Designing a minibinder for a polyketide cyclase family protein

The target is a polyketide cyclase/dehydrase/lipid transport protein from Pseudonocardiaceae.

Target sequence: MPPNLYRFHSTWPVACSTAVAFEVLSDLGSYPLWWPEVKQAVKVDDRCARLHCRSLLPYELVFQARHNTQDPDRGLLVADLTGDLDGTVGWRIEADGERTRLVYEQVVTVRKPLLRKLGVVARPALVANHELMMRHGQRGLYTYLAGFHAGRHQHPEPPHPEHGQTRQTPQAPQ

Starting binder sequence: QSASEELAELLDFAREALRSIRRGRVSNRSFRRALEAFRDALRRAFEESGVDDPSGVEEYAREADEYLREID

The two are predicted to dock like this:
Amino acid sequence: MPPNLYRFHSTWPVACSTAVAFEVLSDLGSYPLWWPEVKQAVKVDDRCARLHCRSLLPYELVFQARHNTQDPDRGLLVADLTGDLDGTVGWRIEADGERTRLVYEQVVTVRKPLLRKLGVVARPALVANHELMMRHGQRGLYTYLAGFHAGRHQHPEPPHPEHGQTRQTPQAPQ
Amino acid sequence: QSASEELAELLDFAREALRSIRRGRVSNRSFRRALEAFRDALRRAFEESGVDDPSGVEEYAREADEYLREID
């Protein structure tokens, strides 16, 4: 396994249609509104945003996310990441009865100099930070989707984070 | 970069991480493993550095162990 390479996978259940989930997740500029660790998302062009991420740990990651695939018929969103993280991140959006299942996958190399210098020592901390960010993101998205529906019945509380894999981070410092 | 500078960077990162983890009262198993890994790595880096004064590394280790017992 190359040093500083991270692979993450999570599954998040949400109480909305696949169409709504696709619309929300494809809007990179809205991520700071629901994902606490995504501090800023500035549009660079109609397919790219620059993200600033900071979590519990004392570092910031800055990278661009450029849409690679936006396929509503297949429920597939993939973005290429460049900067402090190099690689890909994506969502597979699948119907699950009256709910929707979000499959998050991220494969990135960490390019932040401090984290590369720390190497294997930083790995447990980055994994722990990823798990925290995913719990925060899942909870934040669930709440955001309730407000996004405007006038619909209130969604039930999100399932406990243990429904998804714990080692996956969307665009976080991993 | 010298071994002494790398030790200082690792120690600074570990101490700030511990403070943030404690302030947030984070107790999951992954953060426990991270604090233990920092402690072990700091001890190894100190031994390799040739620096005589271990006080910063020992203080981190003590504080980390104290917090680990609190979240047990």

All structures and binding outcomes here are computational estimates, and none has been measured.

The first design makes the replacements F13Y+S30D. In the binder's first helix, Phe13 lies against target Pro58, Tyr59, Leu114, Leu115 and Leu118; in its second, Ser30 touches target Ala128 and hydrogen-bonds to Glu131. The variant's predicted affinity sinks far below that of the starting binder, which remains the current lead. No reliable bound arrangement emerges. A hydroxyl among nonpolar side chains could be costly, as could a negative charge beside target Glu131.

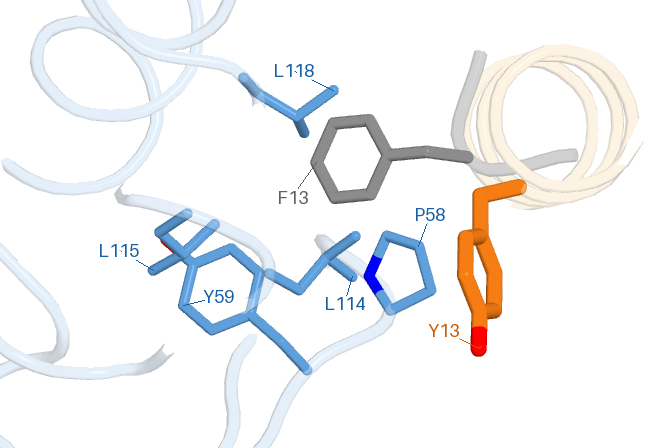
F13Y overlaid on the earlier pose near target Pro58, Tyr59 and Leu118, with the old side chain gray, the new one orange and target residues blue. In every panel, a dashed line is a polar contact in that particular model; the text goes by what most predictions agree on, which may be fewer bonds.

N28D+A41P changes the binder's loop residue Asn28, which grazes target Arg135, and its second-helix Ala41, which rests on target Val121. The prediction for this pairing with the target is unfavorable. The binder cannot be placed with confidence. Proline lacks the backbone hydrogen that a helix needs and may distort this one, although the aspartate could also contribute.

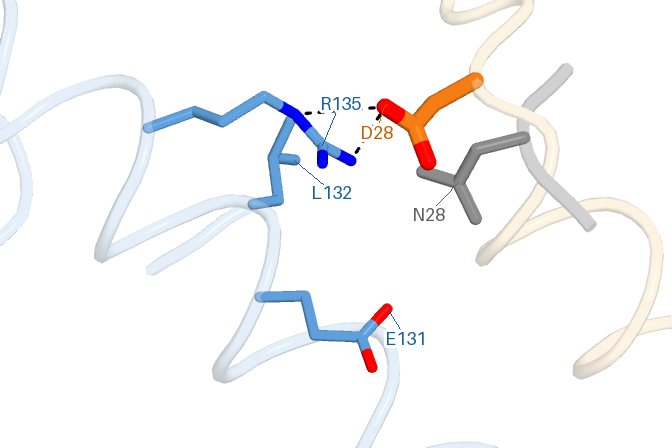
N28D beside target Glu131, Leu132 and Arg135.

S20W+A41L enlarges binder Ala41, beside target Val121, and first-helix Ser20, which touches target Leu56 and hydrogen-bonds to its backbone. The pair is expected to leave the binder holding the target far less tightly. There is no dependable model of the complex. Tryptophan probably forfeits the serine's hydrogen bond, and either larger side chain may crowd the interface.

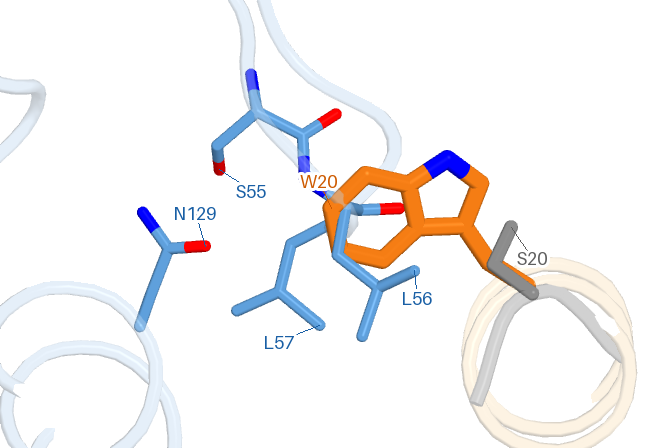
S20W overlaid on the earlier pose near target Ser55, Leu56, Leu57 and Asn129.

F13V+E16D+A34E alters binder Phe13, in its nonpolar patch around target Leu118, along with Glu16, which meets target Pro58, and Ala34, which sits on target Pro124 and Ala125. Computed affinity falls below the current lead's. The new contacts are uncertain, but valine may underfill the space left by the ring, and glutamate may bring charge into a snug, nonpolar spot.

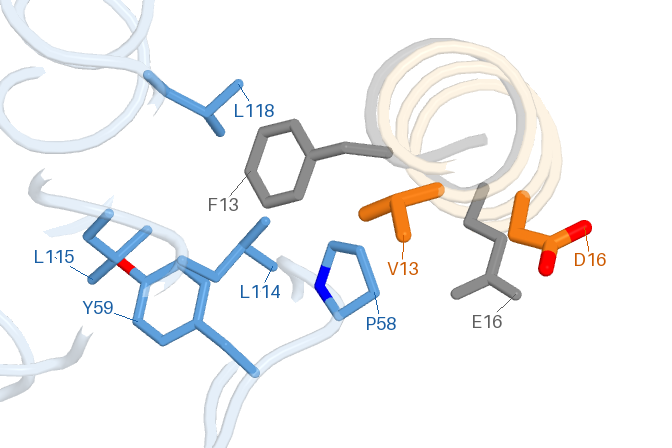
F13V+E16D overlaid on the earlier pose near target Pro58, Tyr59 and Leu118.

A17P+F31E involves both binder helices: Ala17 contacts target Pro58, and Phe31 contacts target Leu56, Ala128 and Leu132. The modelled effect on binding is strongly unfavorable. The binder finds no convincing position on the target. Proline may bend the first helix, while glutamate is a poor substitute for an aromatic ring between leucines.

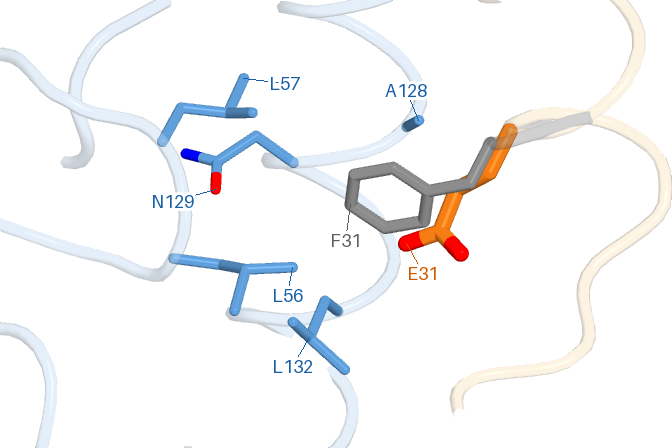
F31E overlaid on the earlier pose near target Leu56, Ala128 and Leu132.

L10A+A37E+F38M replaces binder Leu10, which lies on target Leu118, Ala37, which skims target Pro124, and Phe38, which covers target Val121 and Ala125. Together these are predicted to leave the binder attached more tightly, and this design becomes the current lead.

Binder Ala10 now meets target Val121, Glu37 meets target Pro124, and Met38 meets target Pro124 and Ala125. Elsewhere in the binder, Phe13 gains target Ala122 and Ala125, Leu42 gains target Val121, and Ala34 loses target Ala125. Smaller or more flexible side chains may let the helices settle more comfortably, but no single replacement can take the credit.

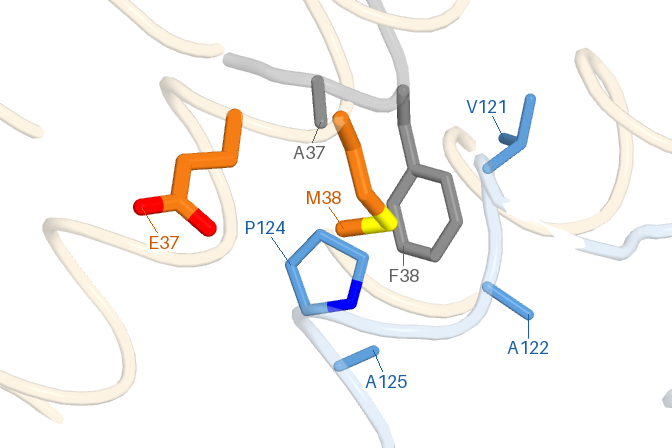
A37E+F38M beside target Val121, Ala122, Pro124 and Ala125.

Q1L+E16Y changes the binder's terminal Gln1, hydrogen-bonded to target Lys117, and Glu16, against target Pro58. This variant's modelled affinity drops below the current lead's. Leu1 only brushes the lysine, while Tyr16 keeps the proline contact. Leucine's side chain cannot hydrogen-bond, and the tyrosine apparently offers too little in return.

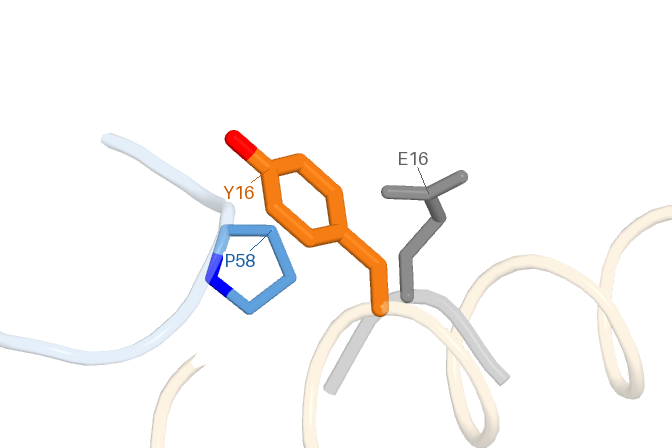
E16Y beside target Pro58.

F13S+A17Q+E37Q acts on binder Phe13, now surrounded by target Tyr59, Leu115, Leu118, Ala122 and Ala125. It also changes binder Ala17, lightly touching target Leu57, and Glu37, on target Pro124. The computed result is highly unfavorable. No trustworthy complex is obtained. Losing the ring's broad nonpolar surface is a plausible cause, though the glutamines may share the blame.

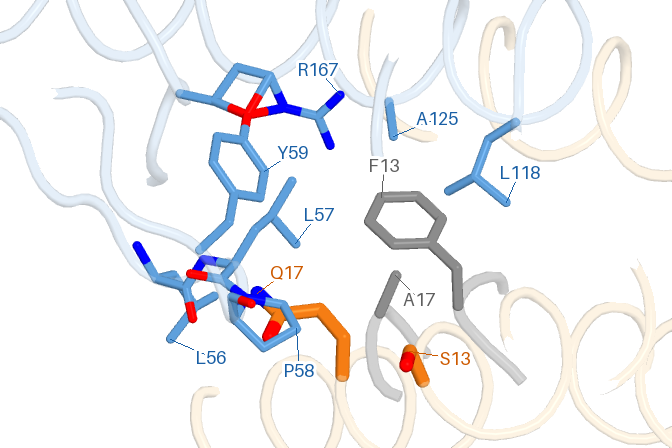
F13S+A17Q overlaid on the earlier pose near target Leu57, Tyr59, Leu118 and Ala125.

A34G+E37L replaces two second-helix binder residues that both rest on target Pro124. The binder is expected to hold less tightly as a result. Leu37 retains that contact, whereas Gly34 hardly reaches target Pro124 and Ala128. Glycine removes a methyl group and tends to loosen helices, which may account for the decline.

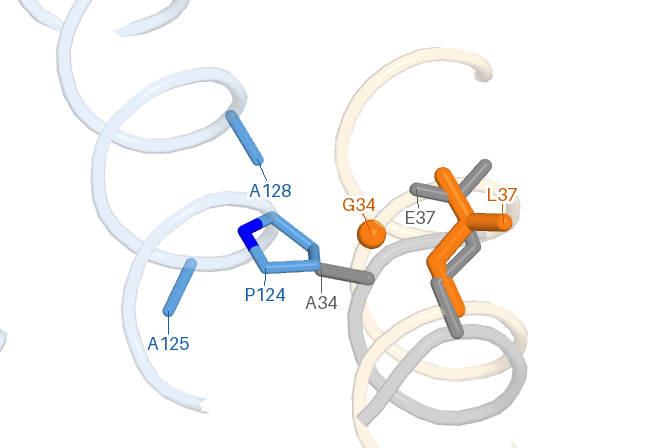
A34G+E37L beside target Pro124, Ala125 and Ala128.

A17V+A45F enlarges binder Ala17, at the fringe of target Leu57, and second-helix Ala45, which has no consistent target contact. Predicted affinity rises above the current lead's, and both replacements are carried forward. Binder Val17 reaches target Pro58 and Ala125, and binder Ser20 gains target Leu57. Valine plausibly fills a gap between the target's loop and helix. Binder Phe45 still makes no lasting contact, but an indirect contribution cannot be excluded.

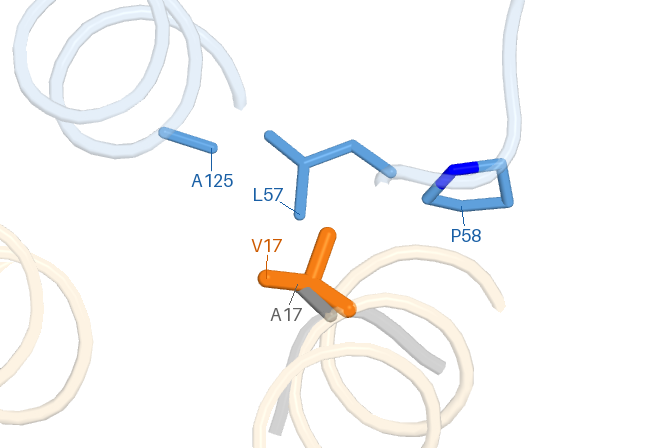
A17V beside target Leu57, Pro58 and Ala125.

E9P+S20N alters the binder's first helix, where Glu9 forms a salt bridge with target Lys117, and Ser20 touches target Leu56 and Leu57 while hydrogen-bonding to the Leu56 backbone. The predicted effect is unfavorable. Pro9 loses the salt bridge and merely grazes target Leu118. Asn20 keeps the hydrogen bond but loses target Leu57, and nearby nonpolar contacts shift. The missing charge pair and a proline within the helix are both likely costs.

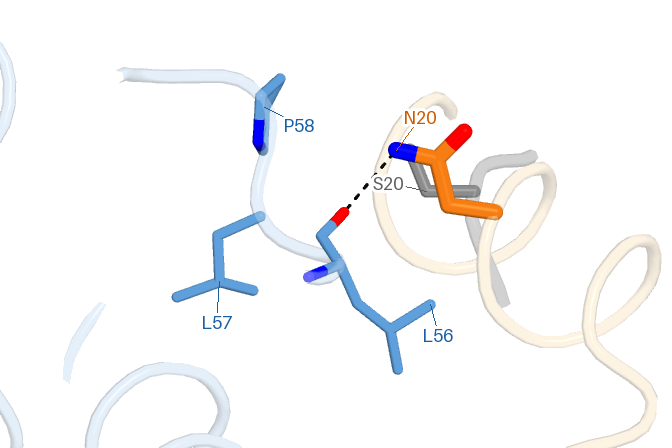
S20N beside target Leu56, Leu57 and Pro58.

I21Q+M38A changes binder Ile21, in faint contact with target Leu56 and Leu57, and Met38, against target Pro124. By prediction, this leaves the binder gripping far less tightly. Its placement becomes uncertain. Both replacements remove nonpolar surface, which may support the binder's own fold as well as the interface.

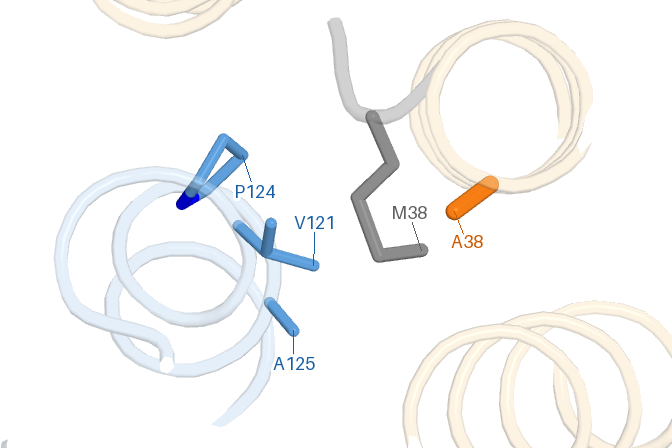
M38A beside target Val121, Pro124 and Ala125.

E6L+V26L replaces the binder's first-helix Glu6, which has no regular partner on the target, and its loop residue Val26, which touches target Leu56. The variant's computed affinity climbs above the current lead's, and it takes over as lead. Binder Leu6 lies against target Lys117 and Leu26 stays on target Leu56, although binder Ser20 no longer nestles against that leucine. Lysine's long hydrocarbon stem can suit a nonpolar neighbour, and a longer loop side chain may fit better; either could explain the gain.

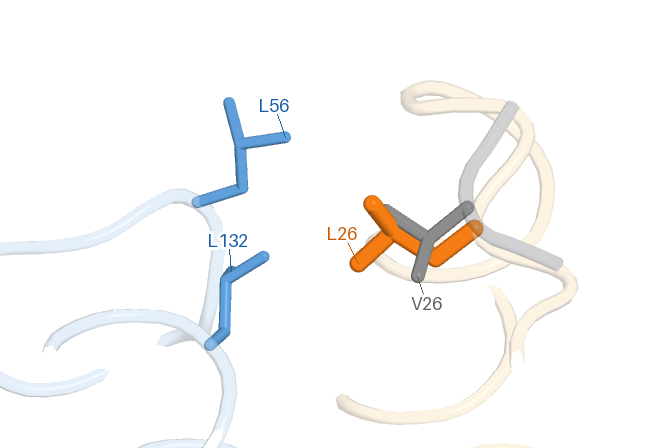
V26L beside target Leu56 and Leu132.

V17M+L42V changes binder Val17, between target Pro58 and Ala125, and Leu42, on target Val121. The modelled outcome is unfavorable. Met17 adds target Leu57, Val42 keeps its contact, and binder Gln1 gains a hydrogen bond to target Lys117. However, binder Ala10, Phe13 and Glu16 lose target Val121, Ala125 and Pro58, respectively. The longer methionine may push the first helix out of position.

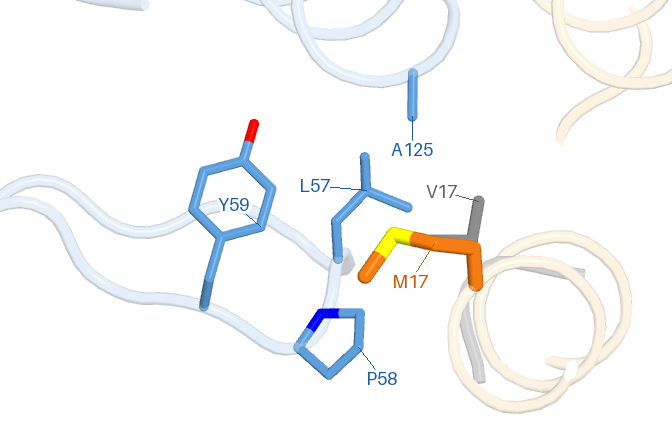
V17M beside target Leu57, Pro58, Tyr59 and Ala125.

V17M+S20N again replaces the binder valine next to target Pro58 and Ala125, now with the serine bonded to the target's Leu56 backbone. The pair is predicted to loosen the binder's hold. Met17 contacts target Leu56, Leu57 and Ala125, and Asn20 preserves the hydrogen bond. Binder Gln1 and Phe31 gain contacts, but Ala10 loses target Val121, and Ser30 loses target Ala128 and Glu131. Extra bulk beside the target loop may unsettle both binder helices.

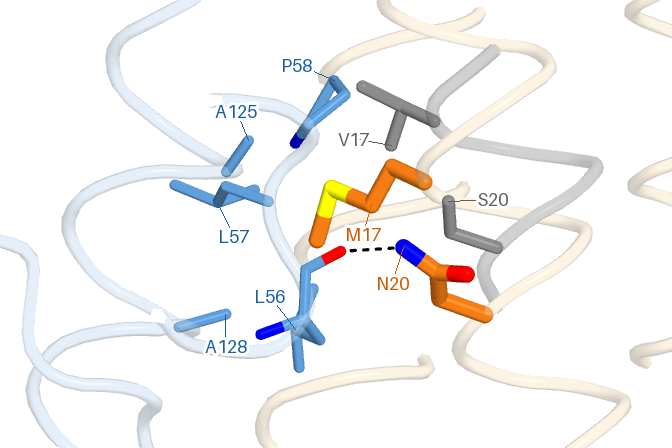
V17M+S20N beside target Leu56, Leu57, Pro58 and Ala125.

V17M+A41G combines that valine replacement with a change to binder Ala41, now against target Val120 and Val121. Expected affinity sinks far below the current lead's. Met17 trades target Pro58 for Leu57, Gly41 scarcely reaches target Val121, and binder Ala10 again loses that valine. The steeper decline than in the other Met17 designs suggests that the alanine's methyl group matters, for contact or for helix stability.

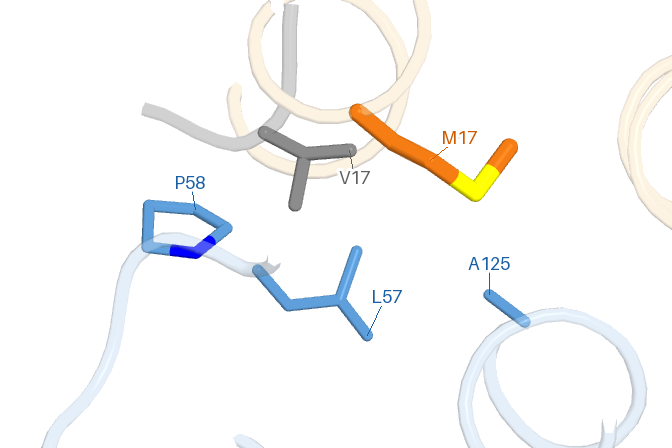
V17M beside target Leu57, Pro58 and Ala125.

A34Y+E37N returns to binder Ala34 and Glu37, both on target Pro124. The prediction is strongly unfavorable. Tyr34 spreads over target Pro124, Ala125 and Ala128, Asn37 keeps the proline contact, and binder Met38 gains target Val121. Yet binder Val17, Ser20 and Ser30 lose target Ala125, Leu57 and Ala128, respectively. The tyrosine may act as a wedge, gaining local contact at the expense of the wider fit.

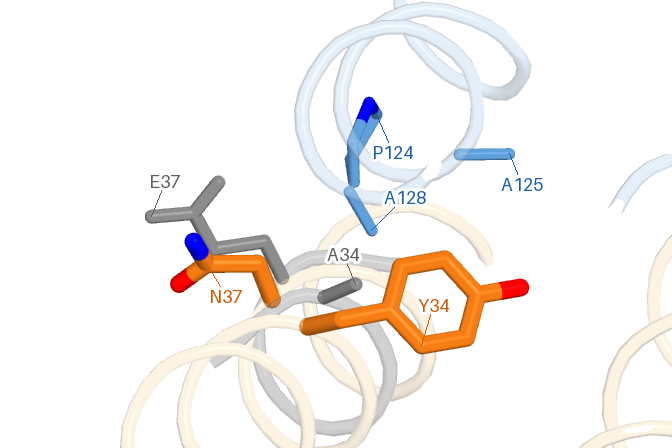
A34Y+E37N beside target Pro124, Ala125 and Ala128.

The best design overall carries E6L+L10A+A17V+V26L+A37E+F38M+A45F. It is predicted to bind far better than the starting binder, and its interface is modelled with confidence.

Final binder sequence: QSASELLAEALDFAREVLRSIRRGRLSNRSFRRALEEMRDALRRFFEESGVDDPSGVEEYAREADEYLREID

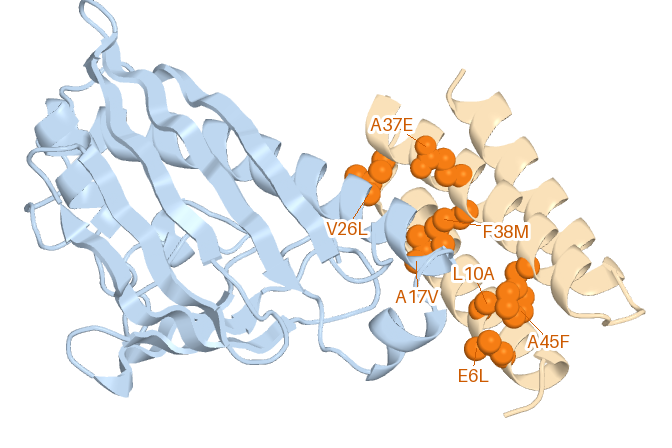
The final complex, with the target pale blue, the binder pale orange and side chains that differ from the start as orange spheres.

For this target, the predictions favor a closely fitted, mostly nonpolar binder face covering the target's Leu56 to Tyr59 loop and its largely helical stretch from Leu114 to Leu132. Because replacements come in groups, preferences at single positions are inferences. On the binder, aromatic Phe13 and Phe31 provide broad contact, supported by medium-sized nonpolar side chains at Leu6, Val17, Leu26, Met38 and Leu42. Alanine appears to suit the close approaches at positions 10, 34 and 41.

Around this face, the predictions favor keeping binder Ser20 hydrogen-bonded to the target's Leu56 backbone, binder Glu9 paired with target Lys117, and binder Ser30 and Arg33 engaging target Glu131 through a hydrogen bond and a salt bridge. Binder Glu16 and Glu37 lie against target Pro58 and Pro124, respectively.

The predictions disfavor designs that put proline or glycine in the binder's contacting helices, shrink position 13, make position 13 or 31 more polar, place an acid at 30, or cut position 38 down to alanine. They also disfavor long or bulky side chains at 17, 20, 34 and 41, where added size may cost more across the interface than it gains locally.